Shaping an antibody Fv against a PqqD family protein

How can an antibody grip a surface where exposed backbone, nonpolar side chains and charges of both signs lie close together? That is the problem posed by the strands and loops of this site on a PqqD family protein from Actinomycetes. Covering nonpolar surface is generally favorable, but polar groups that lose their water need new partners.

The target sequence, possibly one domain of the protein: MSEEPTIRLRPGAVSWREAEGEVIALDLGTSDYLGVNATGAALWTRIAEGSTEAELVGVLQAQFDVSADRAAADVAAFVGDLRTRGLLET

The starting Fv: VH: QVQLLQGGAGLLKPSETLSLTCAVYGGSVRDMIISWIRQPPGKGLEWIGEINNSGRTNYNPSLESRISISVDTSKNQVFLRVRFVTAADTAVYFCSGITSPEETGEPEEIWGQGTMVTVSS VL: DIVMTQSPLSLPVTPGEPASISCRSSQSLREILGYSALVWYLQKPGQAPHLLIYLASIRASGVPGRFSGSGSGTDFTLKISRVEVEDVGVYYCMQDRQRPHTFGQGTKLEIK

Here is the predicted structure of the unmutated complex.
Amino acid sequence: MSEEPTIRLRPGAVSWREAEGEVIALDLGTSDYLGVNATGAALWTRIAEGSTEAELVGVLQAQFDVSADRAAADVAAFVGDLRTRGLLET
Amino acid sequence: QVQLLQGGAGLLKPSETLSLTCAVYGGSVRDMIISWIRQPPGKGLEWIGEINNSGRTNYNPSLESRISISVDTSKNQVFLRVRFVTAADTAVYFCSGITSPEETGEPEEIWGQGTMVTVSS
Amino acid sequence: DIVMTQSPLSLPVTPGEPASISCRSSQSLREILGYSALVWYLQKPGQAPHLLIYLASIRASGVPGRFSGSGSGTDFTLKISRVEVEDVGVYYCMQDRQRPHTFGQGTKLEIK
């Protein structure tokens, strides 16, 4: 009965808006503008509410016709990049 | 609505320390990332460095040993210091600030008016 | 450091005509999130630069619709569909993919 950790944006880390199925954001710690395409935006909006890695994989499989292995790899890369940028709760 | 107003000495001798200020009006330095950029006469722009809203700095490696950027939140000001100046430091110096209002999520970038700094020989 | 190269360096234009400015980077500016970390500025005579375009293609608030940015990776273009007299100045591209941020040499747009 193991529970996956919740992946969530750190409060105050980023200011963002959704536009046309994509995300435009400003990293408030680095001043970097971030643009997130439709695939990443689907993950981003779920992470903003709080999500698990398994749920994110499911989002990609449901919306983008990718294999489970490909979806897991893409989620790991996306979440890893956000974590490296310091945008996630610890 | 937010404005950045610059101040500081414009004429220096070699080896002196350049000190410039960037004052924030109509907003708070705590809500902004402030950068310094310089432009030698007749030339392009060079990024000097930045200070974020938690006080962390990043500097251009070409200048890193001689510069410091700091913030005084009580005065709502950011400072640039460049030590051991030479004629090569002659430029217009700009501060630039980025903020993003929570209600809109729309980034805003504001530049100060620039300060001409001349290092005599 | 990422080297940014603009062309042309001088661009005389007749008002009402289109203009196009090219910017190339020595390295890809594409982020893993999908967009390219390229910014366009205009420095009007006697003024500080001001933001036109960020993320290669997103117009900043208040920038007229005649300005558009395109491109990805290493090749980028700023277009002005109909040049106005007020558009004169020096246009700079800048990368914010990595520190230090670096600028192109500038393109001086002037009325001929």

HC and LC mark the binder's heavy and light chains, and residues without a prefix belong to the target. Numbering is sequential along each chain. Every structure and every effect on binding here is a computed prediction, with nothing measured.

1. Would HC N52->T/HC N53->S/LC E31->K make a stronger or a weaker candidate than the starting design? Weaker, by prediction. In the starting design, HC N52 in CDR-H2 hydrogen-bonds to the G29 backbone, HC N53 grazes L28, and LC E31 in CDR-L1 forms a salt bridge with R85. Lysine there would face a like charge, a plausible penalty, but the mutant cannot be placed reliably, so its contacts are unknown.

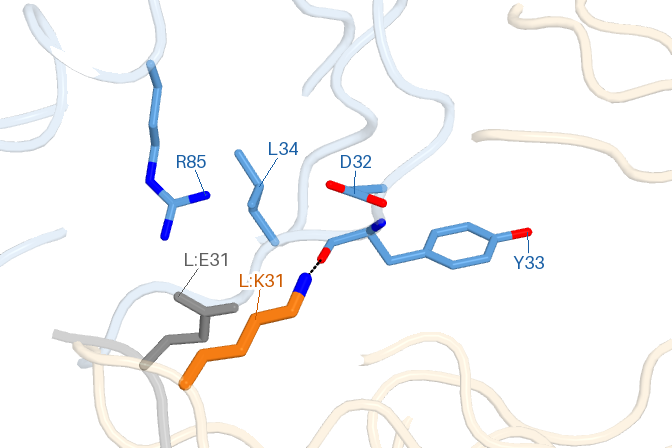
LC E31->K is shown with target D32, Y33, L34 and R85, with the old side chain gray, the new one orange and the target's residues blue. Here and below, any dashes link polar atoms that lie close in one sampled model; the description keeps to bonds found in a majority of the models.

2. In which direction does HC I33->T/HC E50->Y/HC N52->H shift affinity? Neither; predicted affinity is about unchanged, and the starting design stays. HC I33 in CDR-H1 rests against L28 and S31, which the smaller threonine only brushes. HC Y50 finds no lasting partner where glutamate skimmed T30 and S31, and HC H52 preserves the bond to the G29 backbone. Added packing elsewhere, on S31 and I24, may offset the looser fit and a lost bond from LC R99 to T30.

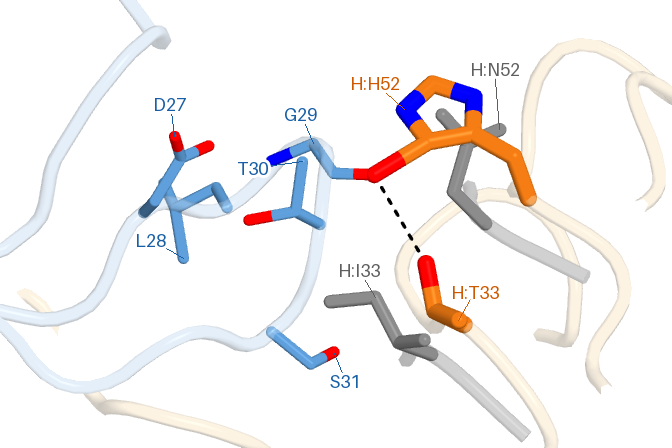
HC I33->T/HC N52->H is shown with the target stretch from D27 to S31.

3. Is HC S100->Y/LC G34->N/LC Y35->L expected to increase affinity? No; a decrease is expected. HC S100 in CDR-H3 hydrogen-bonds to S15, while in CDR-L1, LC G34 skims G35 and LC Y35 lies against E22 and G35, hydrogen-bonding to E22. Leucine cannot supply that bond, and tyrosine may crowd the serine's space. With no dependable model of the mutant complex, both remain guesses.

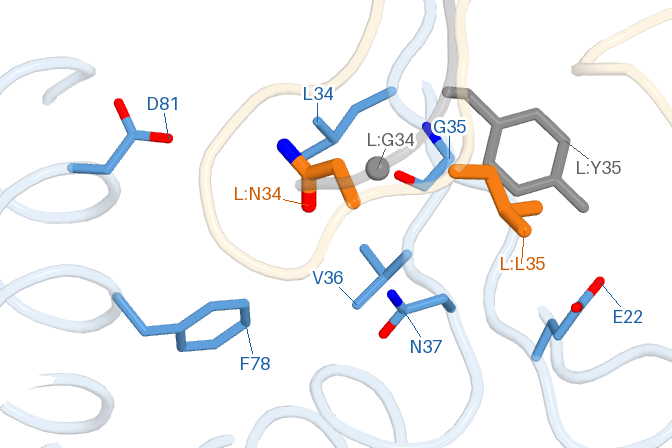
LC G34->N/LC Y35->L is shown with target residues including E22, G35 and F78.

4. Would HC I98->S/LC Y35->R/LC L55->W be a stronger or a weaker candidate? Weaker, the prediction suggests. HC I98 in CDR-H3 covers L26, LC Y35 meets E22 and G35, and LC L55 in CDR-L2 sits against I24, Y33 and L34. Serine gives up nonpolar surface while the other edits alter charge and bulk. No convincing pose emerges to show which matters.

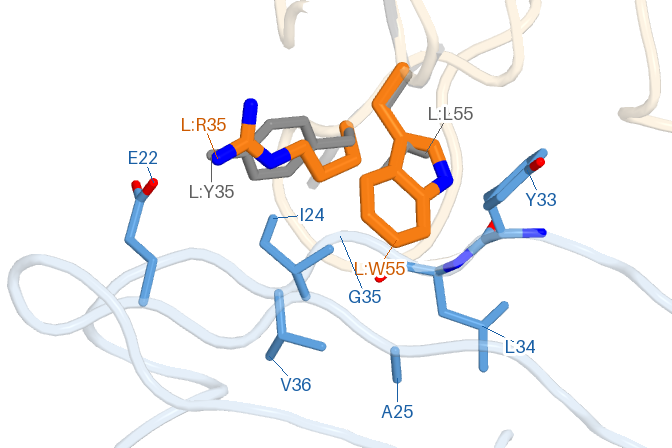
LC Y35->R/LC L55->W is laid onto the earlier design's pose, beside target E22, I24, Y33 and L34.

5. Which way does HC P107->A/LC Y35->V/LC L55->E move affinity? Downward; predicted affinity drops. HC P107 in CDR-H3 and LC L55 both lean on Y33. Glutamate would bring charge to a largely nonpolar patch, and valine would forfeit the bond from LC Y35 to E22. These are inferences, since the mutant's placement is uncertain.

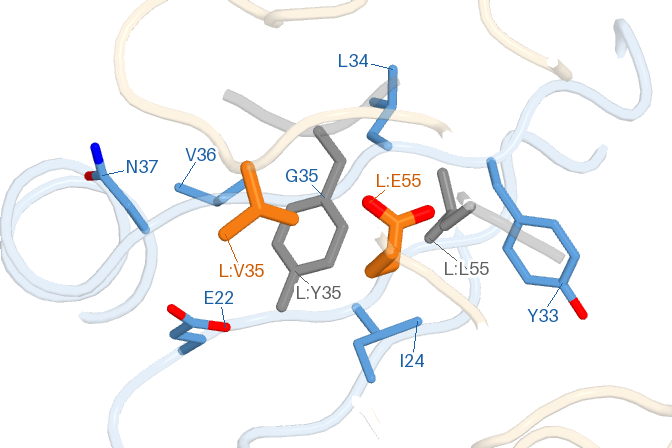
LC Y35->V/LC L55->E is shown with target residues including E22, I24, Y33 and G35.

6. Is LC I32->V/LC L33->K/LC I58->F expected to raise affinity? Yes, a large increase is expected, and this becomes the best design so far. The binder shifts on the target. LC I32 and LC L33 in CDR-L1 lay against D81 and F78; now LC V32 covers Y33, L34 and G35, and LC K33 forms a salt bridge with E22. In CDR-L2, LC F58 rests on R17 and A19, where isoleucine met I24. The heavy chain gains contacts with G12 and S31 but gives up some with S15 and Y33. Charge pairing and a broad aromatic face may favor the new pose, though no edit can be credited alone.

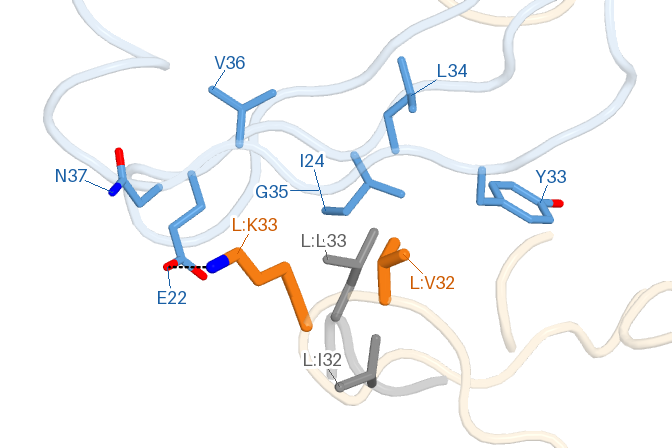
LC I32->V/LC L33->K is shown near target E22, Y33, L34 and G35, with the earlier binder laid onto the mutant's pose.

7. Would HC D31->N/LC V32->L/LC L55->I be stronger or weaker than the best design so far? Much weaker, by prediction. HC D31 in CDR-H1 touches G12, LC V32 fits against Y33, L34 and G35, and LC L55 covers I24 and Y33. The edits look mild, yet the mutant has no reliable pose. A longer or differently branched side chain may upset close packing, but the contacts do not establish why the drop is so large.

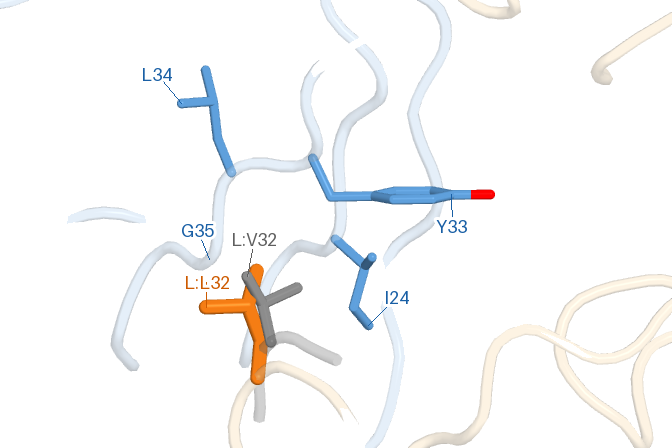
LC V32->L is laid onto the earlier design's pose, beside target I24, Y33, L34 and G35.

8. In which direction does HC D31->E/HC N52->T/HC P107->L shift affinity? Upward; predicted affinity rises, and all three edits carry forward. HC E31 stays on G12. HC T52 keeps the bond to the G29 backbone and adds packing against T30. Where proline only brushed S15 and W16, the HC L107 backbone hydrogen-bonds to S15, perhaps because removing the ring frees the main chain. Elsewhere, LC R99 gains a salt bridge with D32, while HC E106 loses its links to W16 and R17.

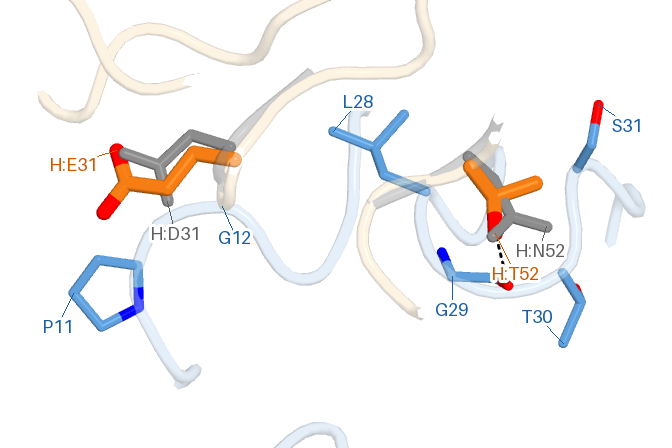
HC D31->E/HC N52->T is shown with target P11, G12 and L28 through S31.

9. Is HC E31->L/HC S54->Q/LC L55->W expected to increase affinity? No; little change is expected, and the edits are set aside. LC W55 reaches beyond leucine's I24 and Y33 to S15, W16 and R17, and hydrogen-bonds to Y33. However, LC V32 leaves Y33 and L34, HC L31 loosens from G12, and HC Q54 in CDR-H2 lacks serine's bond to the G29 backbone. The gains and losses may cancel.

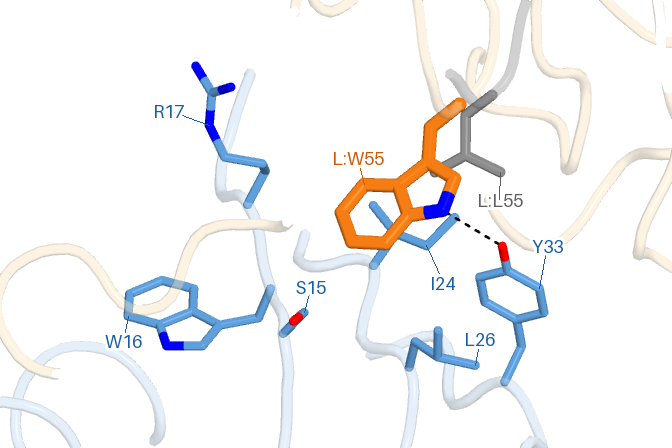
LC L55->W is shown with target S15, W16, R17, I24, L26 and Y33.

10. Would HC N53->S/HC G105->Y/LC E31->K be a stronger or a weaker candidate? Stronger, the prediction suggests, making it the best design so far. HC Y105 in CDR-H3 keeps glycine's backbone pairing with W16, adds packing against that residue and gains a backbone bond to S15. HC S53 trades a bond to G12 for further bonding to the L28 backbone. LC K31 lies on Y33 as glutamate did, and HC E106 regains its salt bridge with R17. Every edit from the first mutant is now present, which suggests that their value depends on the pose and their neighbors.

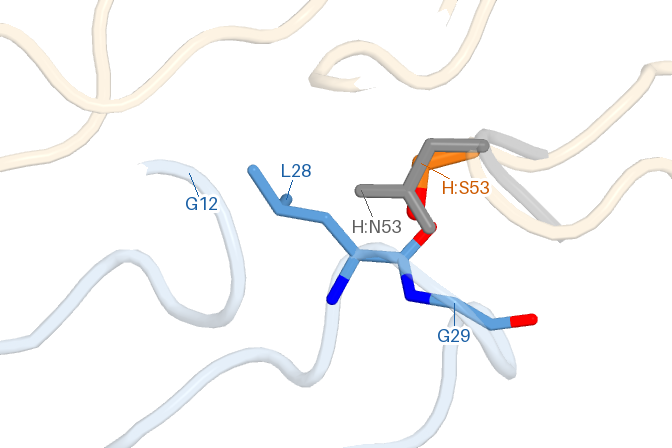
HC N53->S is shown with target G12, L28 and G29.

11. Which way does HC E31->L/HC R56->M/LC L55->M move affinity? Neither way; computed affinity is about level, so the best design so far stands. HC M56 in CDR-H2 covers T30 as arginine did, and LC M55 keeps Y33 while adding I24, so flexible methionine seems an adequate substitute. HC L31 loosens from G12 and the salt bridges to R17 and E22 disappear; the contacts do not fully explain why this costs so little.

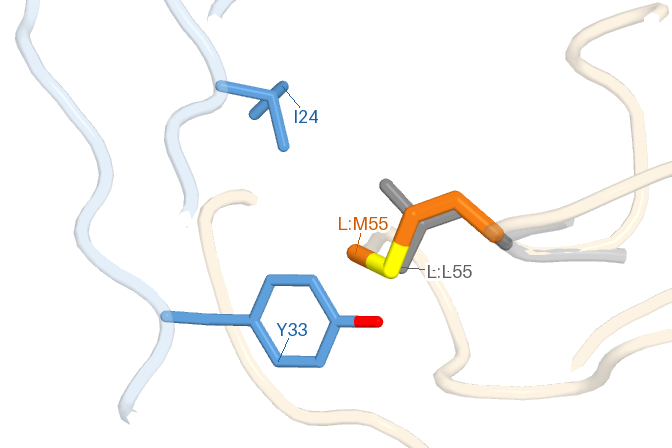
LC L55->M is shown with target I24 and Y33.

12. Is HC Y105->K/LC V32->K/LC L55->F expected to raise affinity? No; a large decrease is expected. LC V32 nestles against I24, Y33 and L34, whereas LC K32 holds no steady contact, plausibly because burying a charge there is costly. HC K105 still touches W16, but its backbone bonds to S15 and W16 vanish, as does the bond from HC L107 to S15. LC F55 keeps Y33 and adds I24, apparently too little to compensate.

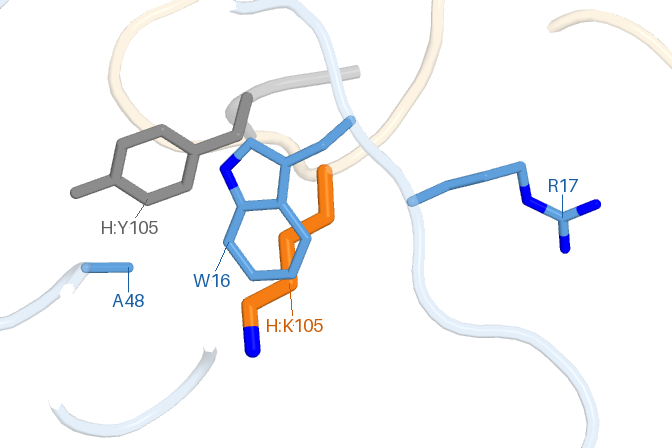
HC Y105->K is shown with target W16, R17 and A48.

13. Would HC S53->N/HC S100->A/HC Y105->G be a stronger or a weaker candidate? Weaker, by prediction. HC G105 retains the backbone bonds but has no ring to lay against W16. HC A100 still touches S15, yet lacks serine's bond to the V14 backbone. HC N53 recovers its bond to G12, while HC E106 loses its salt bridge with R17. The missing ring and hydroxyl are plausible causes, though their effects cannot be separated.

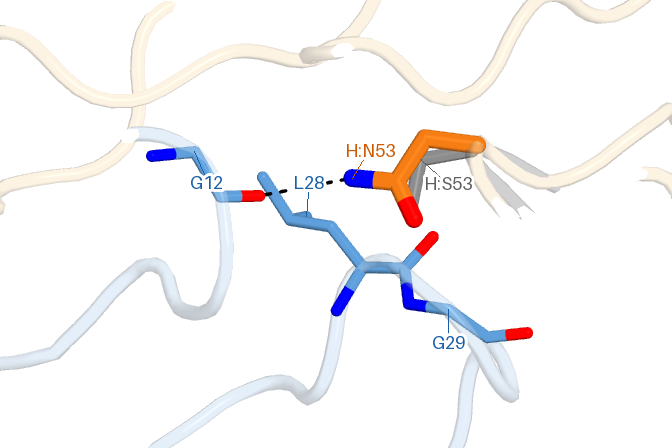
HC S53->N is shown with target G12, L28 and G29.

14. In which direction does HC E106->Y/LC L55->W/LC F58->H shift affinity? Downward; predicted affinity drops. HC Y106 in CDR-H3 replaces the salt bridge to R17 with packing, and LC H58 hydrogen-bonds to R17 but leaves A19. LC W55 again spreads from Y33 to S15, W16 and R17, while HC Y105 and HC L107 lose their backbone bonds to S15. The tryptophan may compete with CDR-H3 for this strand.

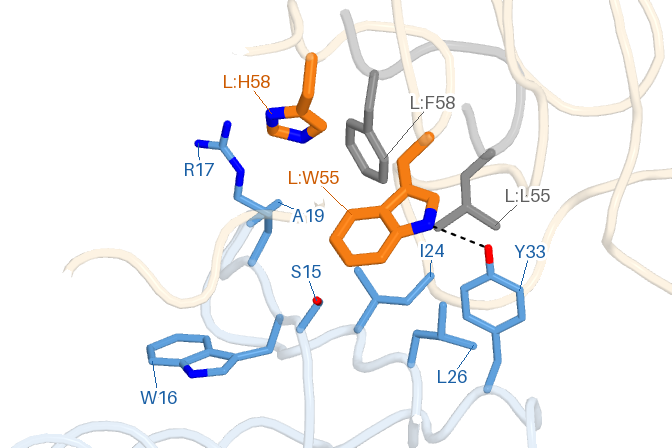
LC L55->W/LC F58->H is shown with target residues including S15, W16, R17, A19 and Y33.

15. Is HC T52->I/HC I98->Y/LC R99->Q expected to increase affinity? No; a steep decrease is expected. HC I52 still covers G29 and T30 but loses threonine's bond to the G29 backbone, and neighboring HC S53 lets go of L28. HC Y98 only grazes L26, where isoleucine packed. In CDR-L3, LC Q99 loses arginine's hydrogen bonds to S31 and salt bridge with D32. Several grips on one stretch loosen together, which probably outweighs new CDR-H3 contacts with A48 and S15.

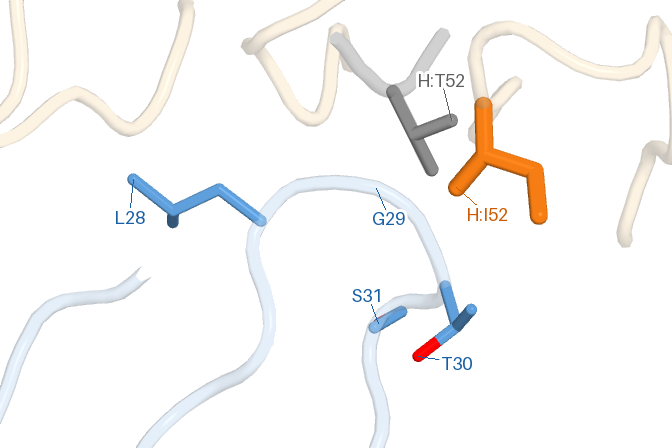
HC T52->I is shown with target L28, G29, T30 and S31.

The best design overall is mutant 10, which accumulates the edits of mutants 6, 8 and 10 and is predicted to bind far better than the start: VH: QVQLLQGGAGLLKPSETLSLTCAVYGGSVREMIISWIRQPPGKGLEWIGEITSSGRTNYNPSLESRISISVDTSKNQVFLRVRFVTAADTAVYFCSGITSPEETYELEEIWGQGTMVTVSS VL: DIVMTQSPLSLPVTPGEPASISCRSSQSLRKVKGYSALVWYLQKPGQAPHLLIYLASFRASGVPGRFSGSGSGTDFTLKISRVEVEDVGVYYCMQDRQRPHTFGQGTKLEIK

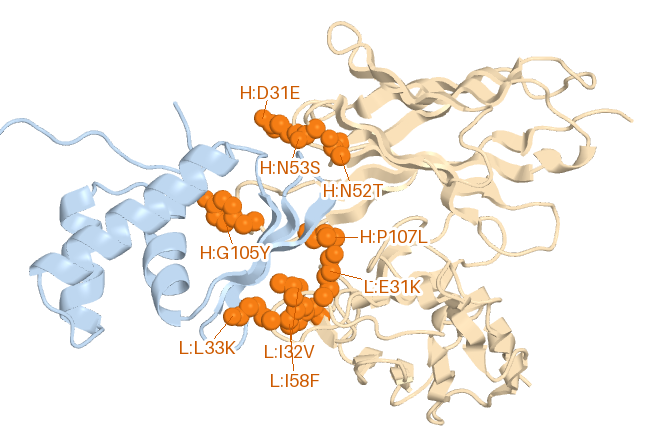
The final complex is shown with the target pale blue, the binder pale orange and the side chains that differ from the start as orange spheres.

What does this target want from a binder? The edits came in groups, so preferences at single positions are inferred. Around the loop from L28 to T30, the predictions favor small polar side chains that bond to backbone, as HC T52, HC S53 and HC S54 do, with aliphatic HC I33 and HC I98 covering L26 nearby. Along V14 to W16, they favor a hydroxyl at HC 100, an aromatic ring at HC 105, and backbone hydrogen bonds from HC 105 and HC 107. Nonpolar LC V32 and LC L55 suit the patch around Y33, and aromatic LC F58 suits R17 and A19. Opposite charges complete the interface: HC E106 with R17, LC K33 with E22, and LC R99 with D32.

The predictions disfavor combinations that put a longer or charged side chain at LC 32, remove the ring at HC 105, or strip the polar groups from HC 52 and LC 99. Extra bulk at LC 55 adds contacts but appears in no improved mutant, so preserving the backbone hydrogen bonds and the close nonpolar fit looks more useful than simply touching more of the target.